A binder for this site on a putative Chitinophaga bacilliredoxin (YphP/YqiW family) has to cover exposed nonpolar side chains while accommodating the charges and backbone polar groups beside them, which are costly to strip of water. All structures and binding effects described here come from computation rather than measurement.

The target sequence is: MPYSPLLIKPFRDELMDVGVKELLTPEEVDKIMAQDGTTLVVINSVCGCAAGMARPAIRMVMENAGVKKPDRVVSVFAGQDLEATARFRNYIADIPPSSPSIAMFKDRELIYFLPKHRIEGRDAHALAEELTGVFEEFLAV

The starting 64-residue minibinder is: SAATDRLRSTPEFRAALREELASFLRRVARYGAAALASEDDEDNSALFELEMITQLMEMVLRNQ

Predicted complex (target, then binder):
Amino acid sequence: MPYSPLLIKPFRDELMDVGVKELLTPEEVDKIMAQDGTTLVVINSVCGCAAGMARPAIRMVMENAGVKKPDRVVSVFAGQDLEATARFRNYIADIPPSSPSIAMFKDRELIYFLPKHRIEGRDAHALAEELTGVFEEFLAV
Amino acid sequence: SAATDRLRSTPEFRAALREELASFLRRVARYGAAALASEDDEDNSALFELEMITQLMEMVLRNQ
Repeated sequence: MPYSPLLIKPFRDELMDVGVKELLTPEEVDKIMAQDGTTLVVINSVCGCAAGMARPAIRMVMENAGVKKPDRVVSVFAGQDLEATARFRNYIADIPPSSPSIAMFKDRELIYFLPKHRIEGRDAHALAEELTGVFEEFLAV
Repeated sequence: SAATDRLRSTPEFRAALREELASFLRRVARYGAAALASEDDEDNSALFELEMITQLMEMVLRNQ
């Protein structure tokens, strides 16, 4: 069951404050997933590794003006926005669910996926550097 | 952030956090280890709930 909207708002704000757009409904997910170009999807979570690693890494990347960003950076909140999260997971149905996680698409194809087990225990700076490298590889072409 | 700092000082936020903590502790007191059992669906496990409560309490206390 989702938690109180008041309790999870700080975790939403952490991403929205750095320009990540929340996808709250299946329709919003479908609209984004229909776009060509590049899209980063952050699967948000209330868990400790989202707080300590994933969200801080996204903030570092988004706040670094020297880093070229995908055309769209969006999120779904696993465990909270249940229908939006389920709809997004249908686009990656061959990948086991995990949260937090990070996916990147180019021209509607999945080109990068980072599951929870590759996020937990990592330095947020190292994760930000990995994301920067992915952006450099795939946004230049 | 400033918006997050304002939220955590509101009576409504603190009441919601108190209710979540009380509910969580009541389940642990009644059911013991079964209240903490991991679930196949990890998005809203008891462990994630504990981690969420801990983070939010630290945000409230850090304002000291």

The binder's first two helices lie against target Leu6, Leu7 and Pro10. Its fourth helix meets target Tyr3, Phe11 and the stretch from Val46 to Ala51, and the preceding loop reaches target Arg89 and Ser99. Each mutant is compared with the template, the best design so far, and its mutations are retained only if it becomes the new template.

A37L with F48E is predicted to be harmless. Binder position 37, in the third helix, makes no lasting target contact in either form. In the fourth helix, Glu48 still touches target Cys47 and replaces the phenyl ring's contact with target Lys116 by a salt bridge, which may compensate for the lost nonpolar surface.

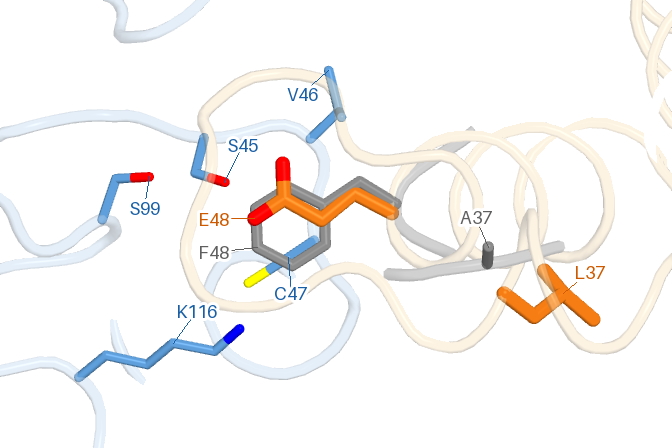
F48E and A37L, with old side chains in gray, new ones in orange and target residues, including Cys47 and Lys116, in blue. Dashes in these pictures mark polar contacts in a single prediction; the discussion ignores those that don't recur across predictions.

R14K with Q55I is computed to be favorable and becomes the template. Binder position 14 stays out of the interface, making position 55 the likelier cause. Gln55 hydrogen-bonds to the backbone of target Val46 and Cys47; isoleucine gives this up but still meets target Phe11 and Ala51, nonpolar neighbors that plausibly suit a hydrocarbon side chain.

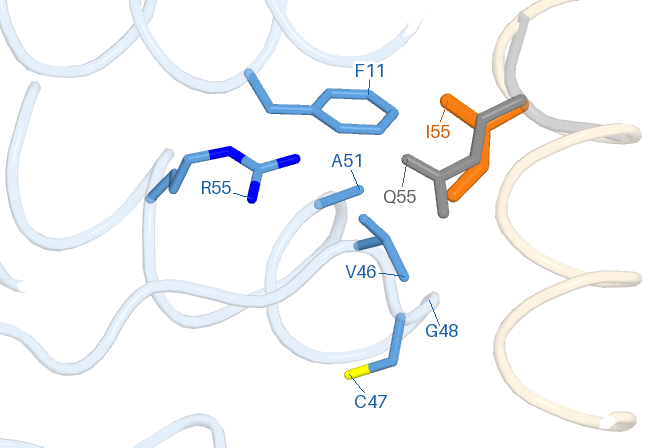
Q55I beside target Phe11, Val46, Cys47 and Ala51.

E51Y with L56F brings a large predicted loss. In the template's fourth helix, Glu51 hydrogen-bonds to the backbone of target Gly48, and Leu56 rests against target Leu7 and Phe11. The mutant cannot be placed reliably, so crowding by the new rings is only a conjecture.

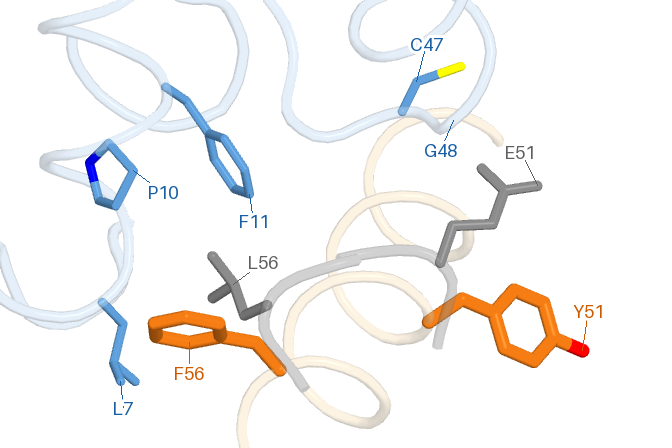
L56F and E51Y with target Leu7, Phe11, Cys47 and Gly48.

With E12V and L17V, the modelled interaction is essentially unchanged. Binder position 12 only grazes target Leu6 either way. The shorter Val17 draws back from target Leu7, and other second-helix contacts lapse, while the backbone of binder Glu42 gains a possibly offsetting hydrogen bond to target Ser99.

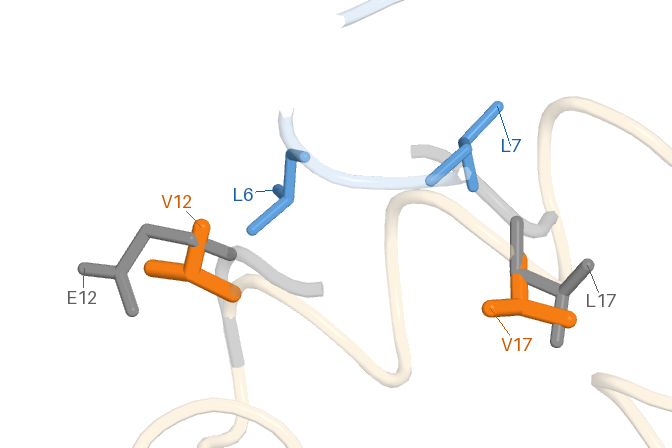
L17V and E12V near target Leu6 and Leu7.

Pairing E12V with F48W has a neutral predicted effect. Binder Val12 remains peripheral, and Trp48 lies against target Cys47 and Lys116 as phenylalanine does, suggesting room for a larger ring. In the binder's loop, Glu42 gains contacts while Asn44 loses some.

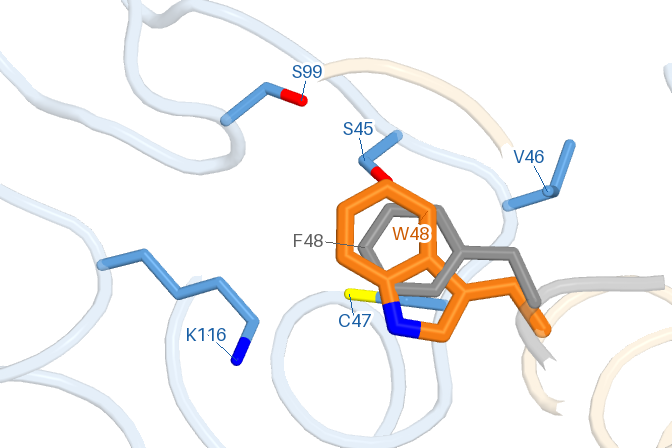
F48W beside target Val46, Cys47 and Lys116.

S1N with E49M is predicted to be very harmful. The hydrogen bond from binder Ser1 to target Asp17 disappears, although Met49 keeps the glutamate's contact with target Tyr3. The binder shifts, and its Phe13 leaves target Pro10. Either the missing terminal bond or the lost charge could underlie this movement.

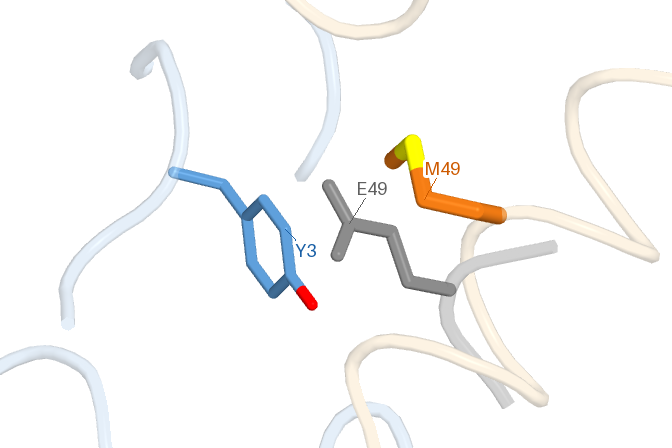
E49M near target Tyr3, with the template superimposed on the mutant's pose.

E42P with F48D is computed to make little difference. Pro42, in the binder's loop, settles against target Pro97, and Asp48 forms a salt bridge with target Lys116 while touching Cys47. Lysine offers both a hydrocarbon stem and a charged tip, which may explain why aromatic and acidic residues serve comparably here.

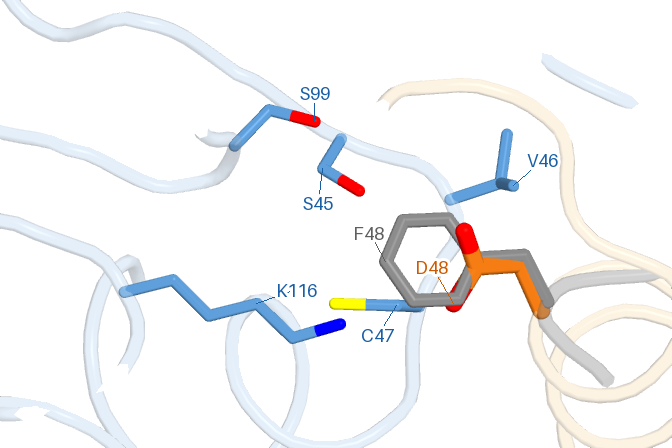
F48D beside target Cys47, Ser99 and Lys116.

With E49D and M52Q, the modelled interaction gets much weaker. In the template, binder Met52 spans target Tyr3, Phe11 and Val46, and Glu49 also leans on that tyrosine. Neither replacement holds a steady contact, and the binder moves. Aspartate may be too short, and glutamine too polar for this hydrophobic cluster.

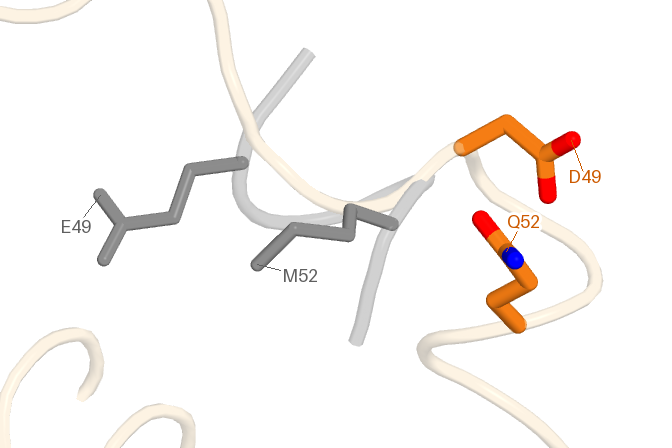
M52Q and E49D, with the template superimposed on the mutant's pose.

The predicted effect of M52L with I55T is strongly negative. Binder Leu52 reaches the same target residues as methionine, whereas Thr55 keeps target Phe11 but loses Ala51. A smaller, polar residue at 55 or branching at 52 may fit poorly, though the modest contact changes do not explain so large an effect.

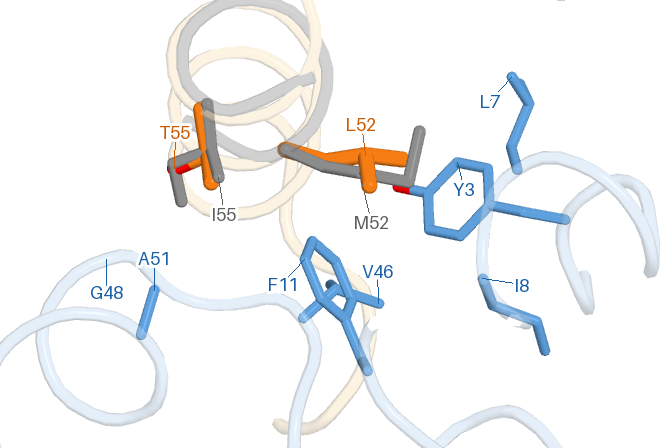
M52L and I55T among target Tyr3, Phe11, Val46 and Ala51.

F13W with A16F is computed to be highly unfavorable. In the template's second helix, Phe13 covers target Leu6, Leu7 and Pro10, with Ala16 close against the same Leu7. Enlarging both may overfill the space between the helices, but the mutant yields no dependable pose to confirm this.

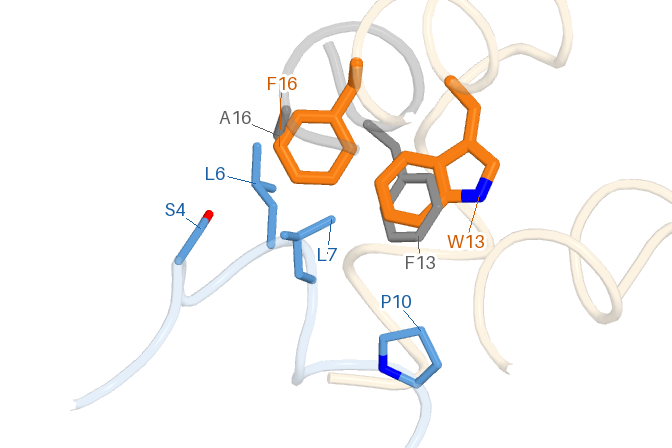
F13W and A16F, overlaid on the template's pose, with target Leu6, Leu7 and Pro10.

For D43F with L56I, the predicted loss is large. Binder Asp43 forms a salt bridge with target Arg89 and a hydrogen bond with target Ser99, which a phenyl ring cannot reproduce. Isoleucine also changes the shape presented to target Leu7 and Phe11. The mutant's placement is uncertain, and the contributions cannot be separated.

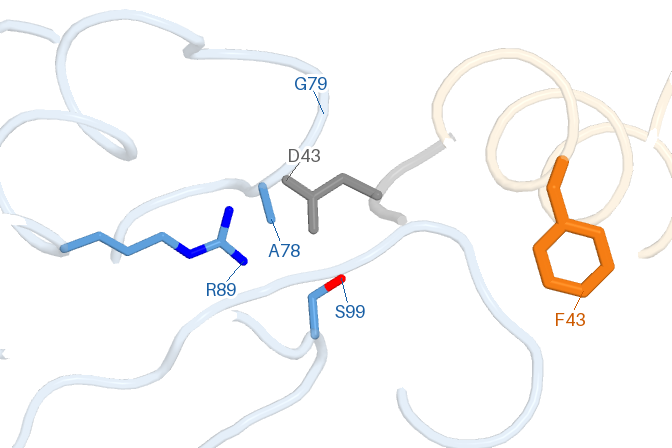
D43F, overlaid on the template's pose, with target Ala78, Arg89 and Ser99.

A33F with S45G gives a predicted gain, and both mutations enter the template. Binder position 33 has no persistent target contact, and position 45 merely brushes target Tyr3 before and after. Glycine may instead let the loop rearrange: binder Glu42 now engages target Pro97 and Ser99, while Asn44 releases target Tyr3 and Gln80.

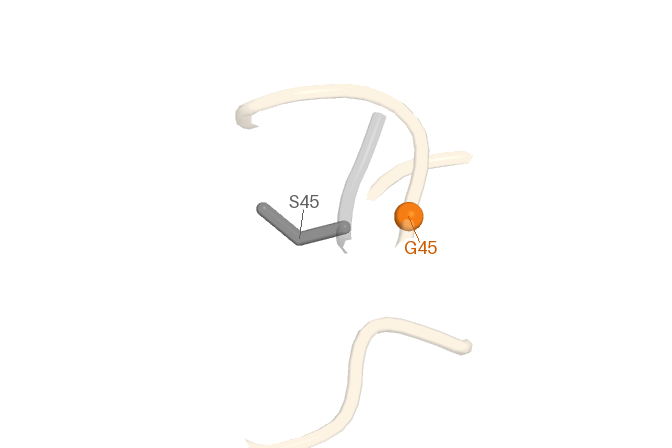
S45G in the binder's loop.

R8V with I55E is predicted to be helpful and is carried forward. Val8, in the first helix, largely withdraws from target Pro10, which binder Met59 now touches. Glu55 retains contact with target Phe11 and Ala51, presumably through its methylene groups, and binder Glu51 closes on target Gly48. Neither mutation can be credited alone, but position 55 evidently need not be wholly nonpolar.

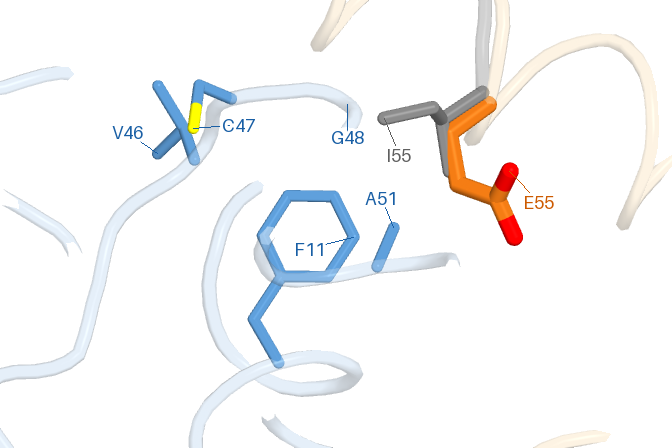
I55E beside target Phe11, Gly48 and Ala51.

Combining A16I with E49L makes the modelled interaction far weaker. The template's Ala16 and Glu49 touch target Leu7 and Tyr3, respectively, but no trustworthy arrangement emerges for the mutant. Added bulk at 16 and loss of glutamate at 49 each accompany earlier predicted losses, so either could be responsible.

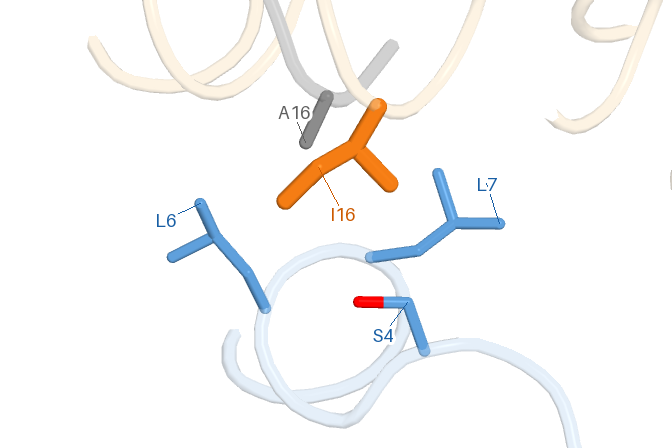
A16I near target Ser4, Leu6 and Leu7.

S1Y with M59Q has a negative predicted effect. Binder Tyr1 trades serine's hydrogen bond to target Asp17 for contact with target Glu14 and Arg59. In the binder's fourth helix, Gln59 only skims target Pro10 and Phe11, a nonpolar surface that methionine probably covers better.

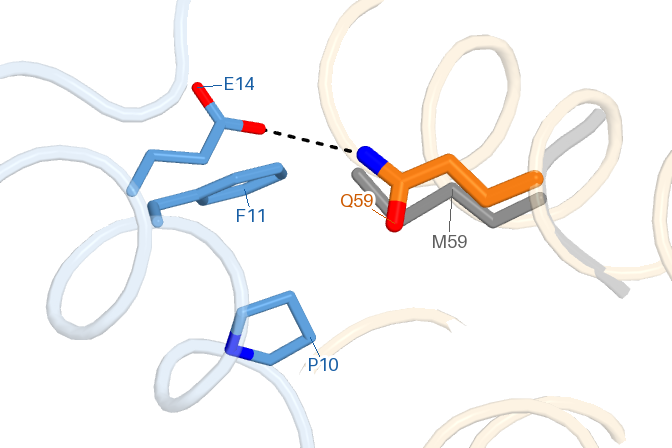
M59Q beside target Pro10, Phe11 and Glu14.

L17R with L56F is computed to be strongly unfavorable. Binder Arg17 scarcely reaches target Leu7, while Phe56 preserves contact with target Leu7 and Phe11. Elsewhere, binder Ser1 and Glu55 lose target Asp17 and Ala51, respectively. Since Val17 loosens the same leucine contact without a net penalty, the new charge or the bulk at 56 seems the likelier cause.

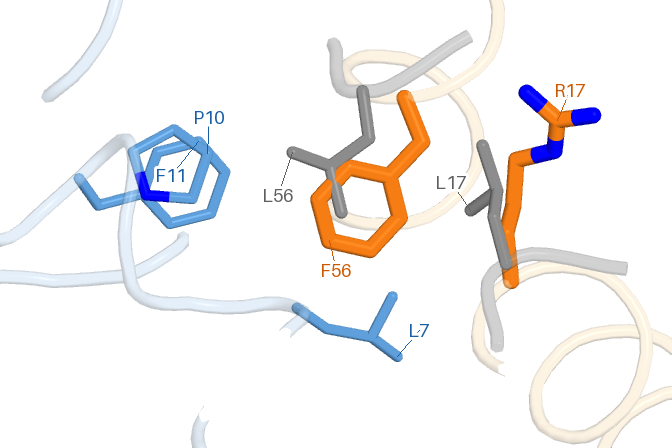
L56F and L17R with target Leu7, Pro10 and Phe11.

E12P with D43L produces a predicted loss. Binder position 12 remains marginal, but Leu43 abandons the aspartate's contacts with target Ala78, Arg89 and Ser99, and the adjacent binder Glu42 also disengages. This polar patch appears to prefer a carboxylate, although proline could also disturb the second helix.

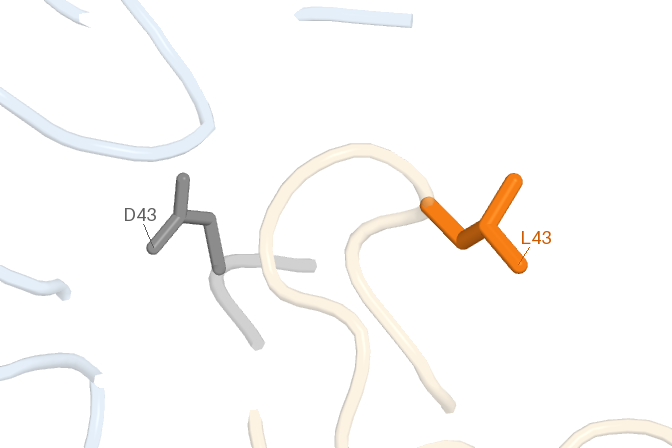
D43L, with the template superimposed on the mutant's pose.

With F13W and G45F, the modelled interaction gets weaker. Binder Trp13 keeps contact with target Leu6, Leu7 and Pro10 and adds hydrogen bonds to the leucines' backbone, so its contacts do not explain the result. Binder Phe45 finds no stable partner and may restrict the loop, while Phe48 loses target Val46.

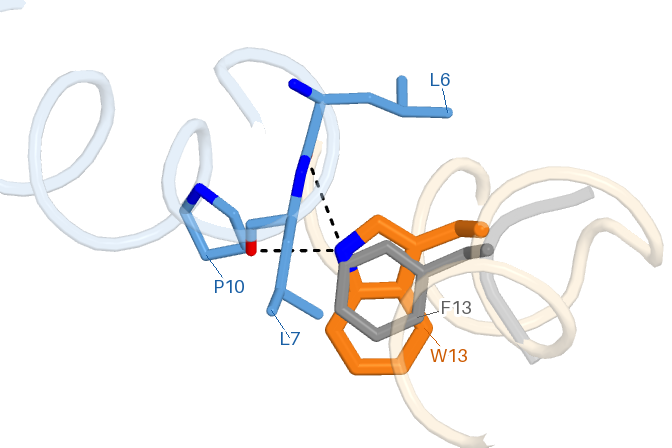
F13W beside target Leu6, Leu7 and Pro10.

The best design overall carries R8V, R14K, A33F, S45G and Q55E. It has a confidently modelled interface and a large predicted gain over the start, and its sequence is: SAATDRLVSTPEFKAALREELASFLRRVARYGFAALASEDDEDNGALFELEMITELMEMVLRNQ

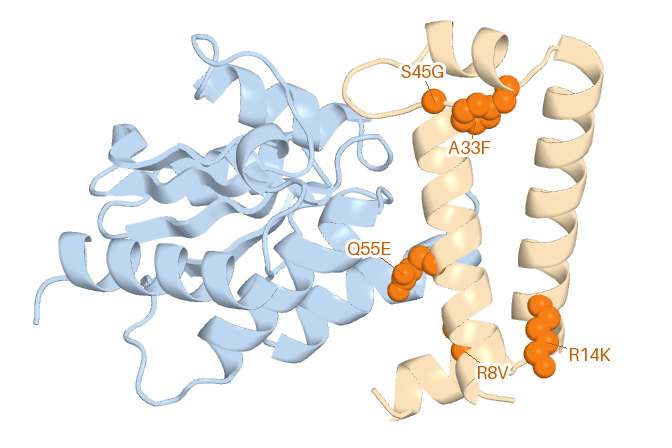
The final complex, with the target in pale blue, the binder in pale orange and side chains that differ from the start as orange spheres.

The predictions favor a binder that covers target Leu7, Pro10, Phe11 and Val46 with closely fitted nonpolar residues: Phe13, a small Ala16, Met52, Leu56 and Met59. Around these, they favor binder Asp43 against target Arg89 and Ser99, Glu49 against target Tyr3, Glu51 at the backbone of target Gly48, Ser1 near target Asp17, and glycine at loop position 45. Binder position 55 does best with a side chain reaching both target Phe11 and Ala51, as glutamate and isoleucine do, while position 48 accepts aromatic or acidic residues. Because the mutations come in pairs, individual preferences remain inferences, but the predictions argue against extra bulk at binder positions 13, 16 and 56, polar replacements for the methionines at 52 and 59, and hydrophobic replacements for the carboxylates at 43, 49 and 51.